Biochemist: How does a small protein hold a surface that mixes greasy side chains, charged groups and exposed backbone? Burying the first is favorable, but the others need partners to replace the water they lose. Our target is immunity protein 22 of a polymorphic toxin system from Actinomycetes.

Its sequence is: MKFNPMFSDLFQPELLGRVTKGDVPESFQSALAAGWEADPSGAWVLRLFSESYRGDRSSFTDLTGYEAAVNGRAIPDLDLAADHPARAEVLVRRAYSFAHCALFALNQTLGAPPGSAYISIGPTLYDEGLVTGSVTFCVQHNEEEPYLADISRVTLSGILVVDSDDCVSPLV

The 78-residue minibinder starts as: MKERLKEIKEFVKKLAKENDFSLSPSDGRSPFPLSENSIQLKFIIRKGGVEYQLNVFYKIKEDSDEPEIVVFLNDLSR

A model of the two together, with the target as the first chain:
Amino acid sequence: MKFNPMFSDLFQPELLGRVTKGDVPESFQSALAAGWEADPSGAWVLRLFSESYRGDRSSFTDLTGYEAAVNGRAIPDLDLAADHPARAEVLVRRAYSFAHCALFALNQTLGAPPGSAYISIGPTLYDEGLVTGSVTFCVQHNEEEPYLADISRVTLSGILVVDSDDCVSPLV
Amino acid sequence: MKERLKEIKEFVKKLAKENDFSLSPSDGRSPFPLSENSIQLKFIIRKGGVEYQLNVFYKIKEDSDEPEIVVFLNDLSR
Repeated sequence: MKFNPMFSDLFQPELLGRVTKGDVPESFQSALAAGWEADPSGAWVLRLFSESYRGDRSSFTDLTGYEAAVNGRAIPDLDLAADHPARAEVLVRRAYSFAHCALFALNQTLGAPPGSAYISIGPTLYDEGLVTGSVTFCVQHNEEEPYLADISRVTLSGILVVDSDDCVSPLV
Repeated sequence: MKERLKEIKEFVKKLAKENDFSLSPSDGRSPFPLSENSIQLKFIIRKGGVEYQLNVFYKIKEDSDEPEIVVFLNDLSR
């Protein structure tokens, strides 16, 4: 598990241990239930997210980029006021609980390679005062670089990387 | 990447106008800056009562006048 300085400015990483299965957004429950699959090209995707993808496969020549495109989702926040005092904490809890549950499911999936979740928390491009979140997933491919190889230099967003090796036990 | 963020913002505004969908400042999501030269953006948009996630993969090319851009949607309706 890795995070950049900006992530630790927005959320105390020690508090990740307090995240529970109850933090998973309701809108992500069906994606967890449907689980993972390998597509014919060898990409590993969440099945329901693959079904909702409206792009072209040919837009991506690499598996990692395609997986990031299919598996990526904004973290639900319509119920959170822009000035909610715990907005960043709630978004991290939502993102991390989903990431942990999805990677635990990946570990239970026969033939699945090791994977990682990439969580972005921070201001939007258009409103520096509004904290938002998003998540995506990629598995390891021997001939490809990771989706985010070096997060230490990232200053635009708080980044948390969760590896499937961190998710060997179920989230309670 | 600051100067490029301005170009990316204008590109997304133009895309929204040309495709007749609404985009407010609160629709954007925290970016994934993949490298010094590439960034992934997400927006929640609505068109015709349907909610989509608009995605923009934007890559700055050192040997070209034009960025490499991939745009796609995820259908969020059920």

Structural biologist: Every structure and binding outcome here is predicted, and none is measured. Each step makes one swap in the parent sequence, the best design so far, and is judged against it.

Biochemist: Binder N74, in strand 4, rests against target R73. Would N74S tighten or loosen the grip?

Structural biologist: Loosen it, by prediction, so asparagine stays. Serine only grazes target S52 and R73, and is probably too short to lie along the arginine.

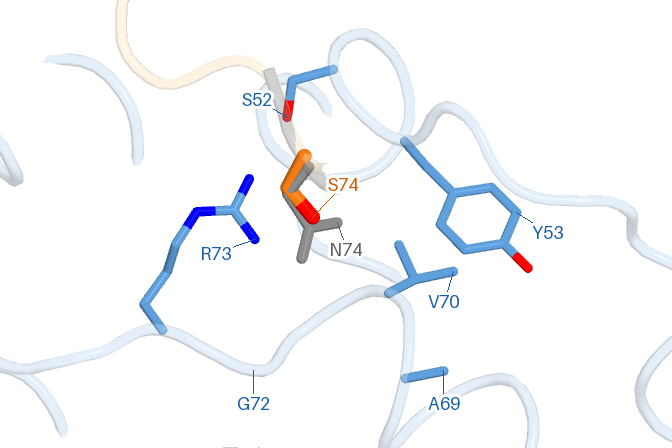
N74S near target S52 and R73, with the old side chain gray, the new one orange and target residues blue. Each close-up shows one of several predicted models, with close polar atoms joined by dashes; the description keeps to bonds found in a majority of the models.

Biochemist: Binder V12, in helix 1, just brushes target Y126. Does V12I improve affinity?

Structural biologist: No, predicted affinity is steady, and valine stays. Isoleucine meets that tyrosine just as lightly, so its extra carbon seems to add little.

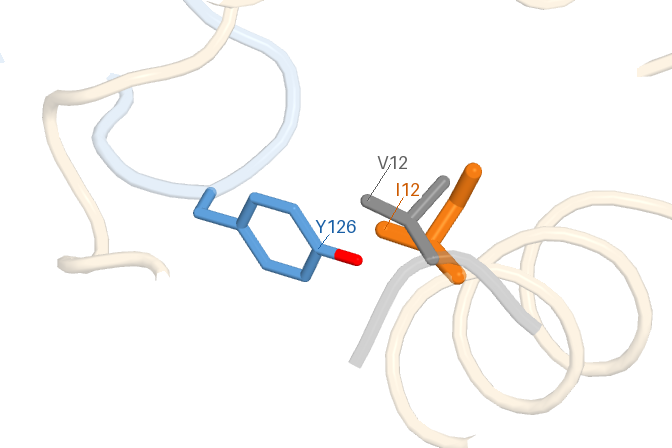
V12I beside target Y126.

Biochemist: Binder L73, in strand 4, shares a backbone hydrogen bond with target R54. Is binding lost with L73Q?

Structural biologist: No, it's preserved in the prediction, though without a gain leucine stays. Glutamine makes the same bond, which involves only main-chain atoms and presumably explains the tolerance.

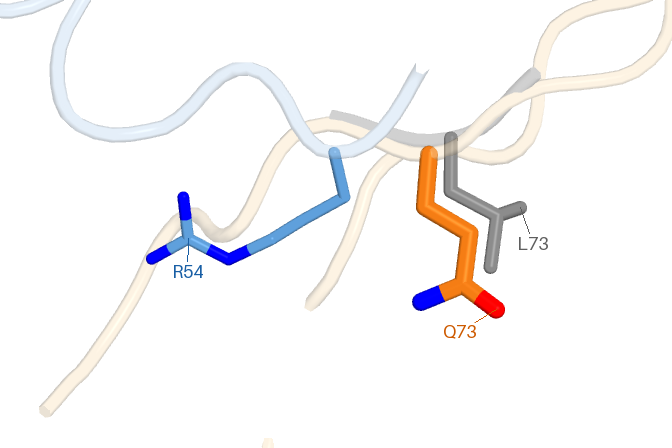
L73Q beside target R54.

Biochemist: Binder K42, in strand 2, lies against target G72 and R73. Would K42I tighten or loosen the hold?

Structural biologist: Tighten it, as modelled, so K42I joins the parent sequence. Isoleucine only skims target R73, A74 and S134, while binder F32 picks up target T136 and binder F57 picks up target A68. Removing a positive charge beside an arginine may help, as may isoleucine's preference for strands.

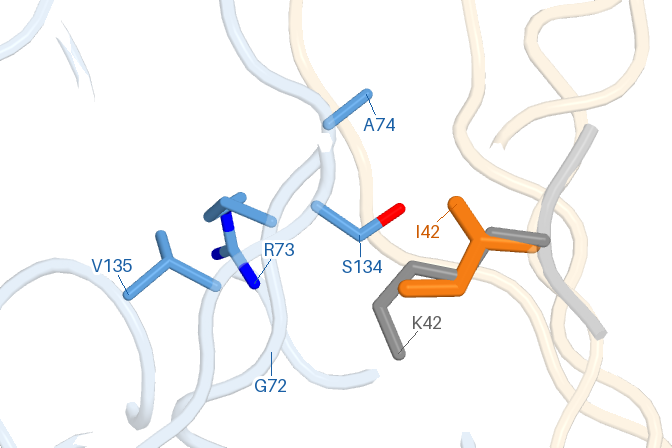
K42I with target G72, R73, A74 and S134.

Biochemist: Binder F32, in strand 1, nestles among target Y118, I119, S120, S134, V135, T136 and Y147. Can you tell me whether F32W improves affinity?

Structural biologist: Predicted affinity drops, and phenylalanine stays. Tryptophan adds a hydrogen bond to target Y147 but loses Y118, I119 and S120. The larger ring probably cannot settle into the same pocket.

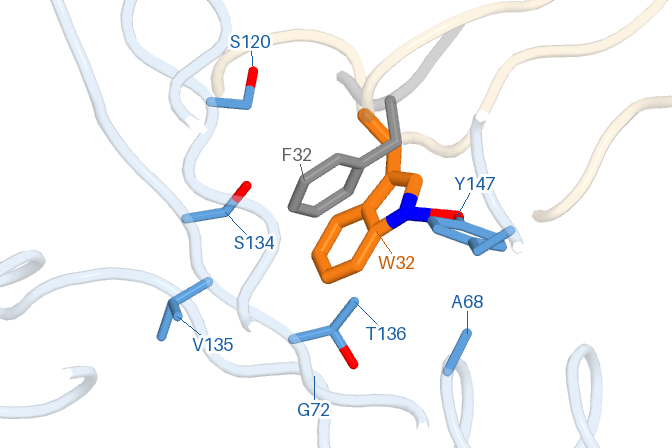
F32W among target S120, S134, V135, T136 and Y147.

Biochemist: Binder S30, in a loop, sits against target S120, I121 and G122, with hydrogen bonds to S120, G122, T132, S134 and S157. Is binding lost with S30L?

Structural biologist: Yes, modelled binding declines, so we keep serine. Leucine meets target T124 and L125 instead, and those bonds disappear. It is likely too bulky for serine's niche.

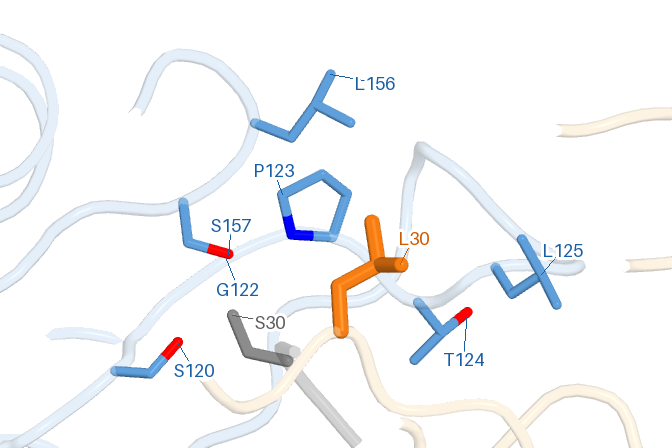
S30L with target S120, G122, T124 and L125.

Biochemist: Binder L34, in strand 1, leans on target Y147. Would L34Y strengthen or weaken the grip?

Structural biologist: Weaken it, the prediction says, and leucine remains. Tyrosine touches the same target residue, so the contacts don't explain the decline.

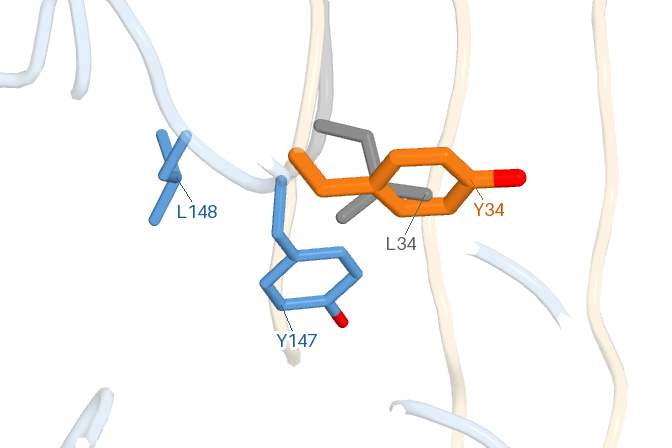
L34Y near target Y147 and L148.

Biochemist: Binder F57, in strand 3, covers target F60, A68 and A69. Does F57Y raise affinity?

Structural biologist: No, computed affinity falls, and the swap is dropped. Tyrosine finds no lasting contact with the target. Its hydroxyl may be costly to bury against this nonpolar patch.

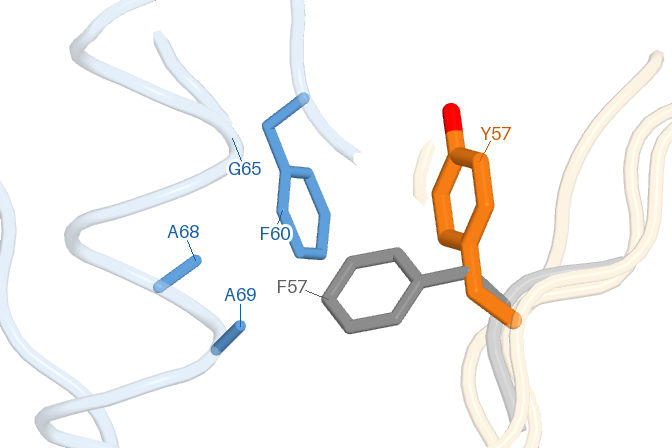
F57Y with target F60, A68 and A69.

Biochemist: Binder P33, in strand 1, touches target V154 and L156. Does binding suffer with P33S?

Structural biologist: Yes, predicted binding declines sharply, so the parent sequence stands. Serine keeps target V154 but loses L156, and binder S30 loses hydrogen bonds to target S120 and S134. A small polar side chain may cover too little of this hydrophobic surface.

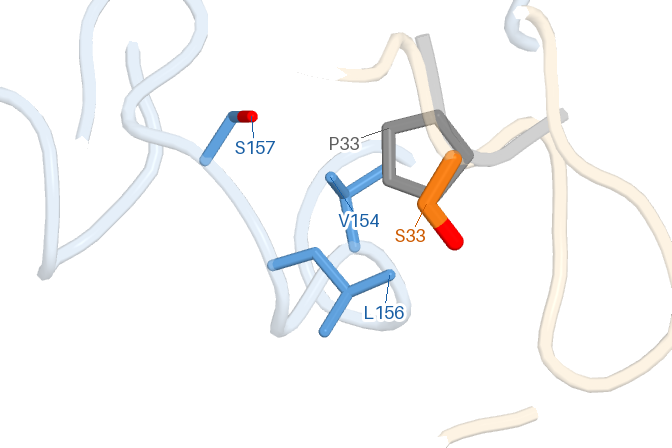
P33S beside target V154 and L156.

Biochemist: Binder L5, in helix 1, contacts target L125 and L156. Would L5W tighten or loosen the grip?

Structural biologist: Loosen it, as computed, so leucine is kept. Tryptophan reaches both target leucines, but binder S30 loses its backbone bond to target S120, and binder F72 leaves target F60. The added bulk may nudge the binder out of position.

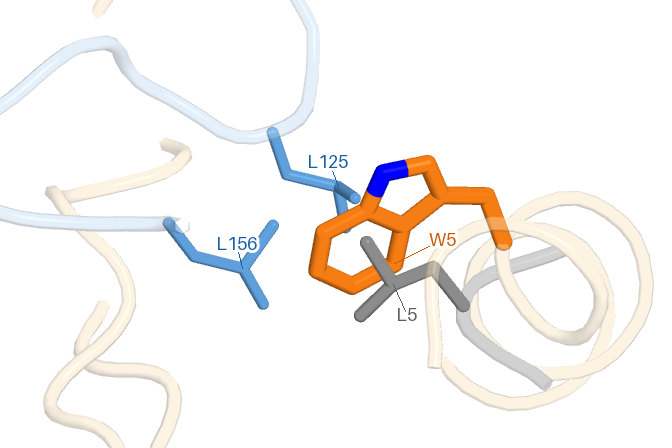
L5W with target L125 and L156.

Biochemist: Back to binder F57, lying over target F60, A68 and A69. Does F57S improve affinity?

Structural biologist: No, expected affinity drops steeply, and phenylalanine remains. Serine has no stable hold on the target. Together with the tyrosine result, that suggests this patch needs a sizable, wholly nonpolar partner.

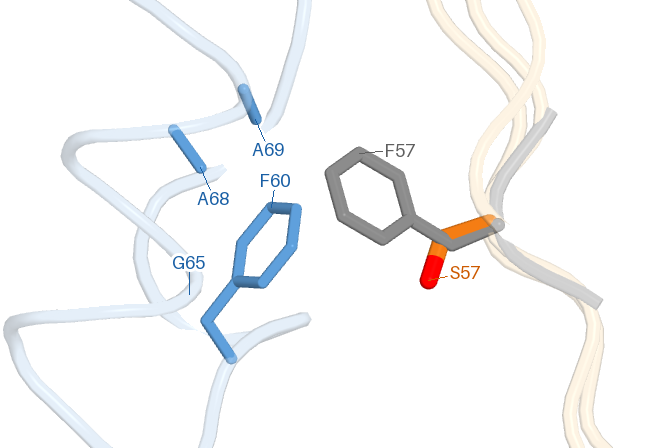
F57S with target F60, A68 and A69.

Biochemist: And back to binder P33, against target V154 and L156. Is binding lost with P33Q?

Structural biologist: No, a large gain is predicted, and P33Q joins K42I in the parent sequence. Glutamine keeps both contacts and hydrogen-bonds to the backbone of target T155 and L156. Binder S30 gives up bonds to target S120 and S157, evidently an affordable loss. Unlike serine, glutamine seems long enough to cover the hydrophobic surface while its amide reaches the main chain.

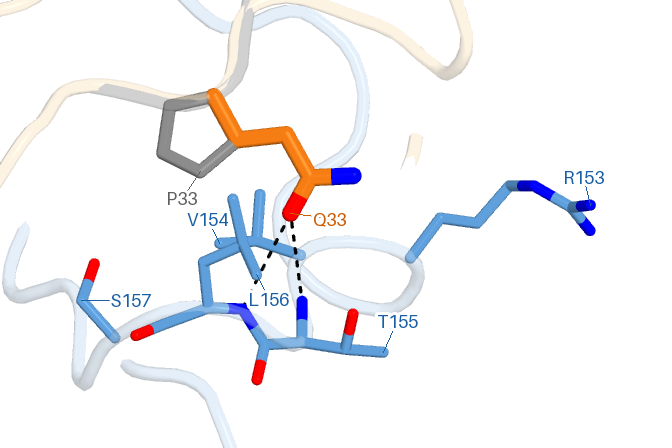
P33Q alongside target V154, T155 and L156.

Biochemist: Binder R29, in a loop, lies along target A74 and T132 and forms a salt bridge with D77. Would R29Y tighten or loosen the hold?

Structural biologist: Loosen it, in the prediction, so arginine stays. Tyrosine keeps target A74 and T132 and hydrogen-bonds to D77, but a neutral hydroxyl is probably a poor substitute for a positive charge.

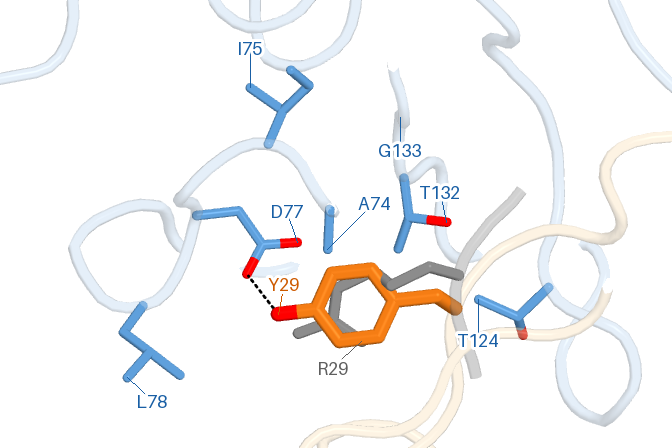
R29Y with target A74, D77 and T132.

Biochemist: Binder P25, also in a loop, rests on target Y126. Is affinity any better with P25Y?

Structural biologist: No, modelled affinity is far lower, and proline is retained. Tyrosine makes no consistent target contact. Proline's compact ring may both fit against the target and shape the loop.

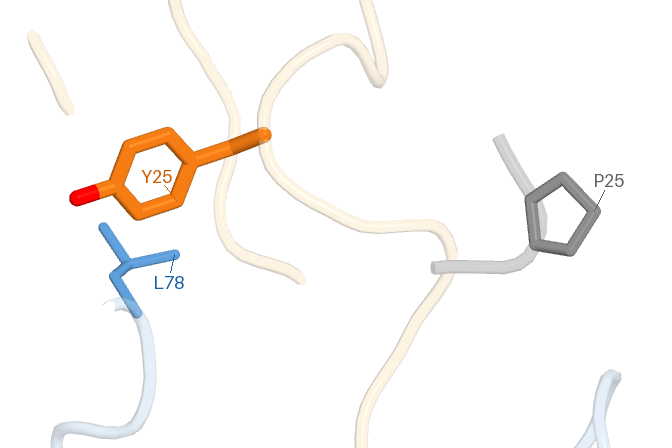
P25Y with target L78, the old binder laid onto the new pose.

Biochemist: Binder S30 now touches target S120, I121 and G133. Its hydroxyl bonds to target S120 and G122, and its backbone to T132 and S134. Is binding lost with S30A?

Structural biologist: No, it's predicted to hold about level, and the parent sequence is unchanged. Alanine loses the hydroxyl's bonds but keeps the close fit and the backbone bonds. Given leucine's result, small size appears to matter more than the hydroxyl.

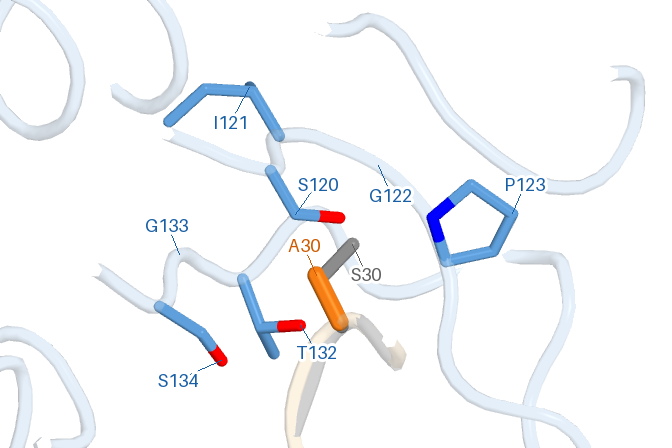
S30A among target S120, I121, T132, G133 and S134.

Biochemist: Take binder R29 again, touching target A74 and T132 and paired with D77. Would R29L tighten or loosen the grip?

Structural biologist: Loosen it greatly, by prediction, so arginine remains. Leucine still meets target A74 and T132 but offers D77 nothing, and binder S30 loses its hold on target S120 and I121. The trend from salt bridge to hydrogen bond to neither suggests that pairing with the aspartate matters.

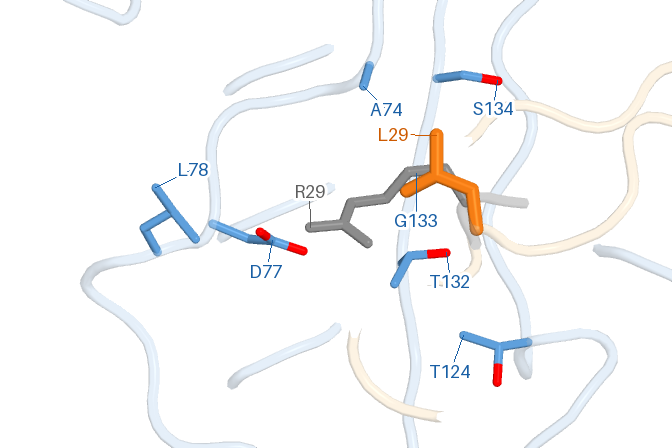
R29L with target A74, D77 and T132.

Biochemist: Which design comes out best overall?

Structural biologist: K42I+P33Q, which is predicted to bind far better than the start, with a confidently modelled interface.

Its sequence is: MKERLKEIKEFVKKLAKENDFSLSPSDGRSPFQLSENSIQLIFIIRKGGVEYQLNVFYKIKEDSDEPEIVVFLNDLSR

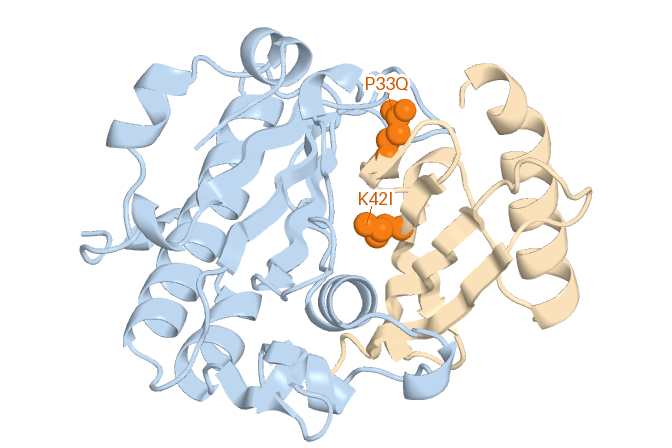
The whole final complex, with the target pale blue, the binder pale orange and the K42I+P33Q side chains as orange spheres.

Biochemist: So what does this target want from a binder?

Structural biologist: The predictions favor well-fitted nonpolar side chains beside precisely placed polar ones. They favor phenylalanine at binder position 32, in the pocket around target Y118 and Y147, and at binder position 57, over target F60 and A69. Binder Q33 supplies both length and an amide for the backbone of target T155 and L156, while binder R29 supplies a positive charge for target D77. Binder position 30 does best small, as serine or alanine, and position 42 does better as isoleucine than as lysine near target R73. Proline is favored at binder position 25, and leucine at 5 and 34. Along strand 4, the binder bonds to the target through its backbone, with N74 resting on target R73.

The predictions disfavor extra bulk at binder positions 5, 25, 30, 32 and 34, a hydroxyl at 57, shrinking 33 or 74 to serine, and removing the charge at 29. A new hydrogen bond seems to pay when the existing fit survives, as with glutamine at 33, and not when it costs that fit, as with tryptophan at 32.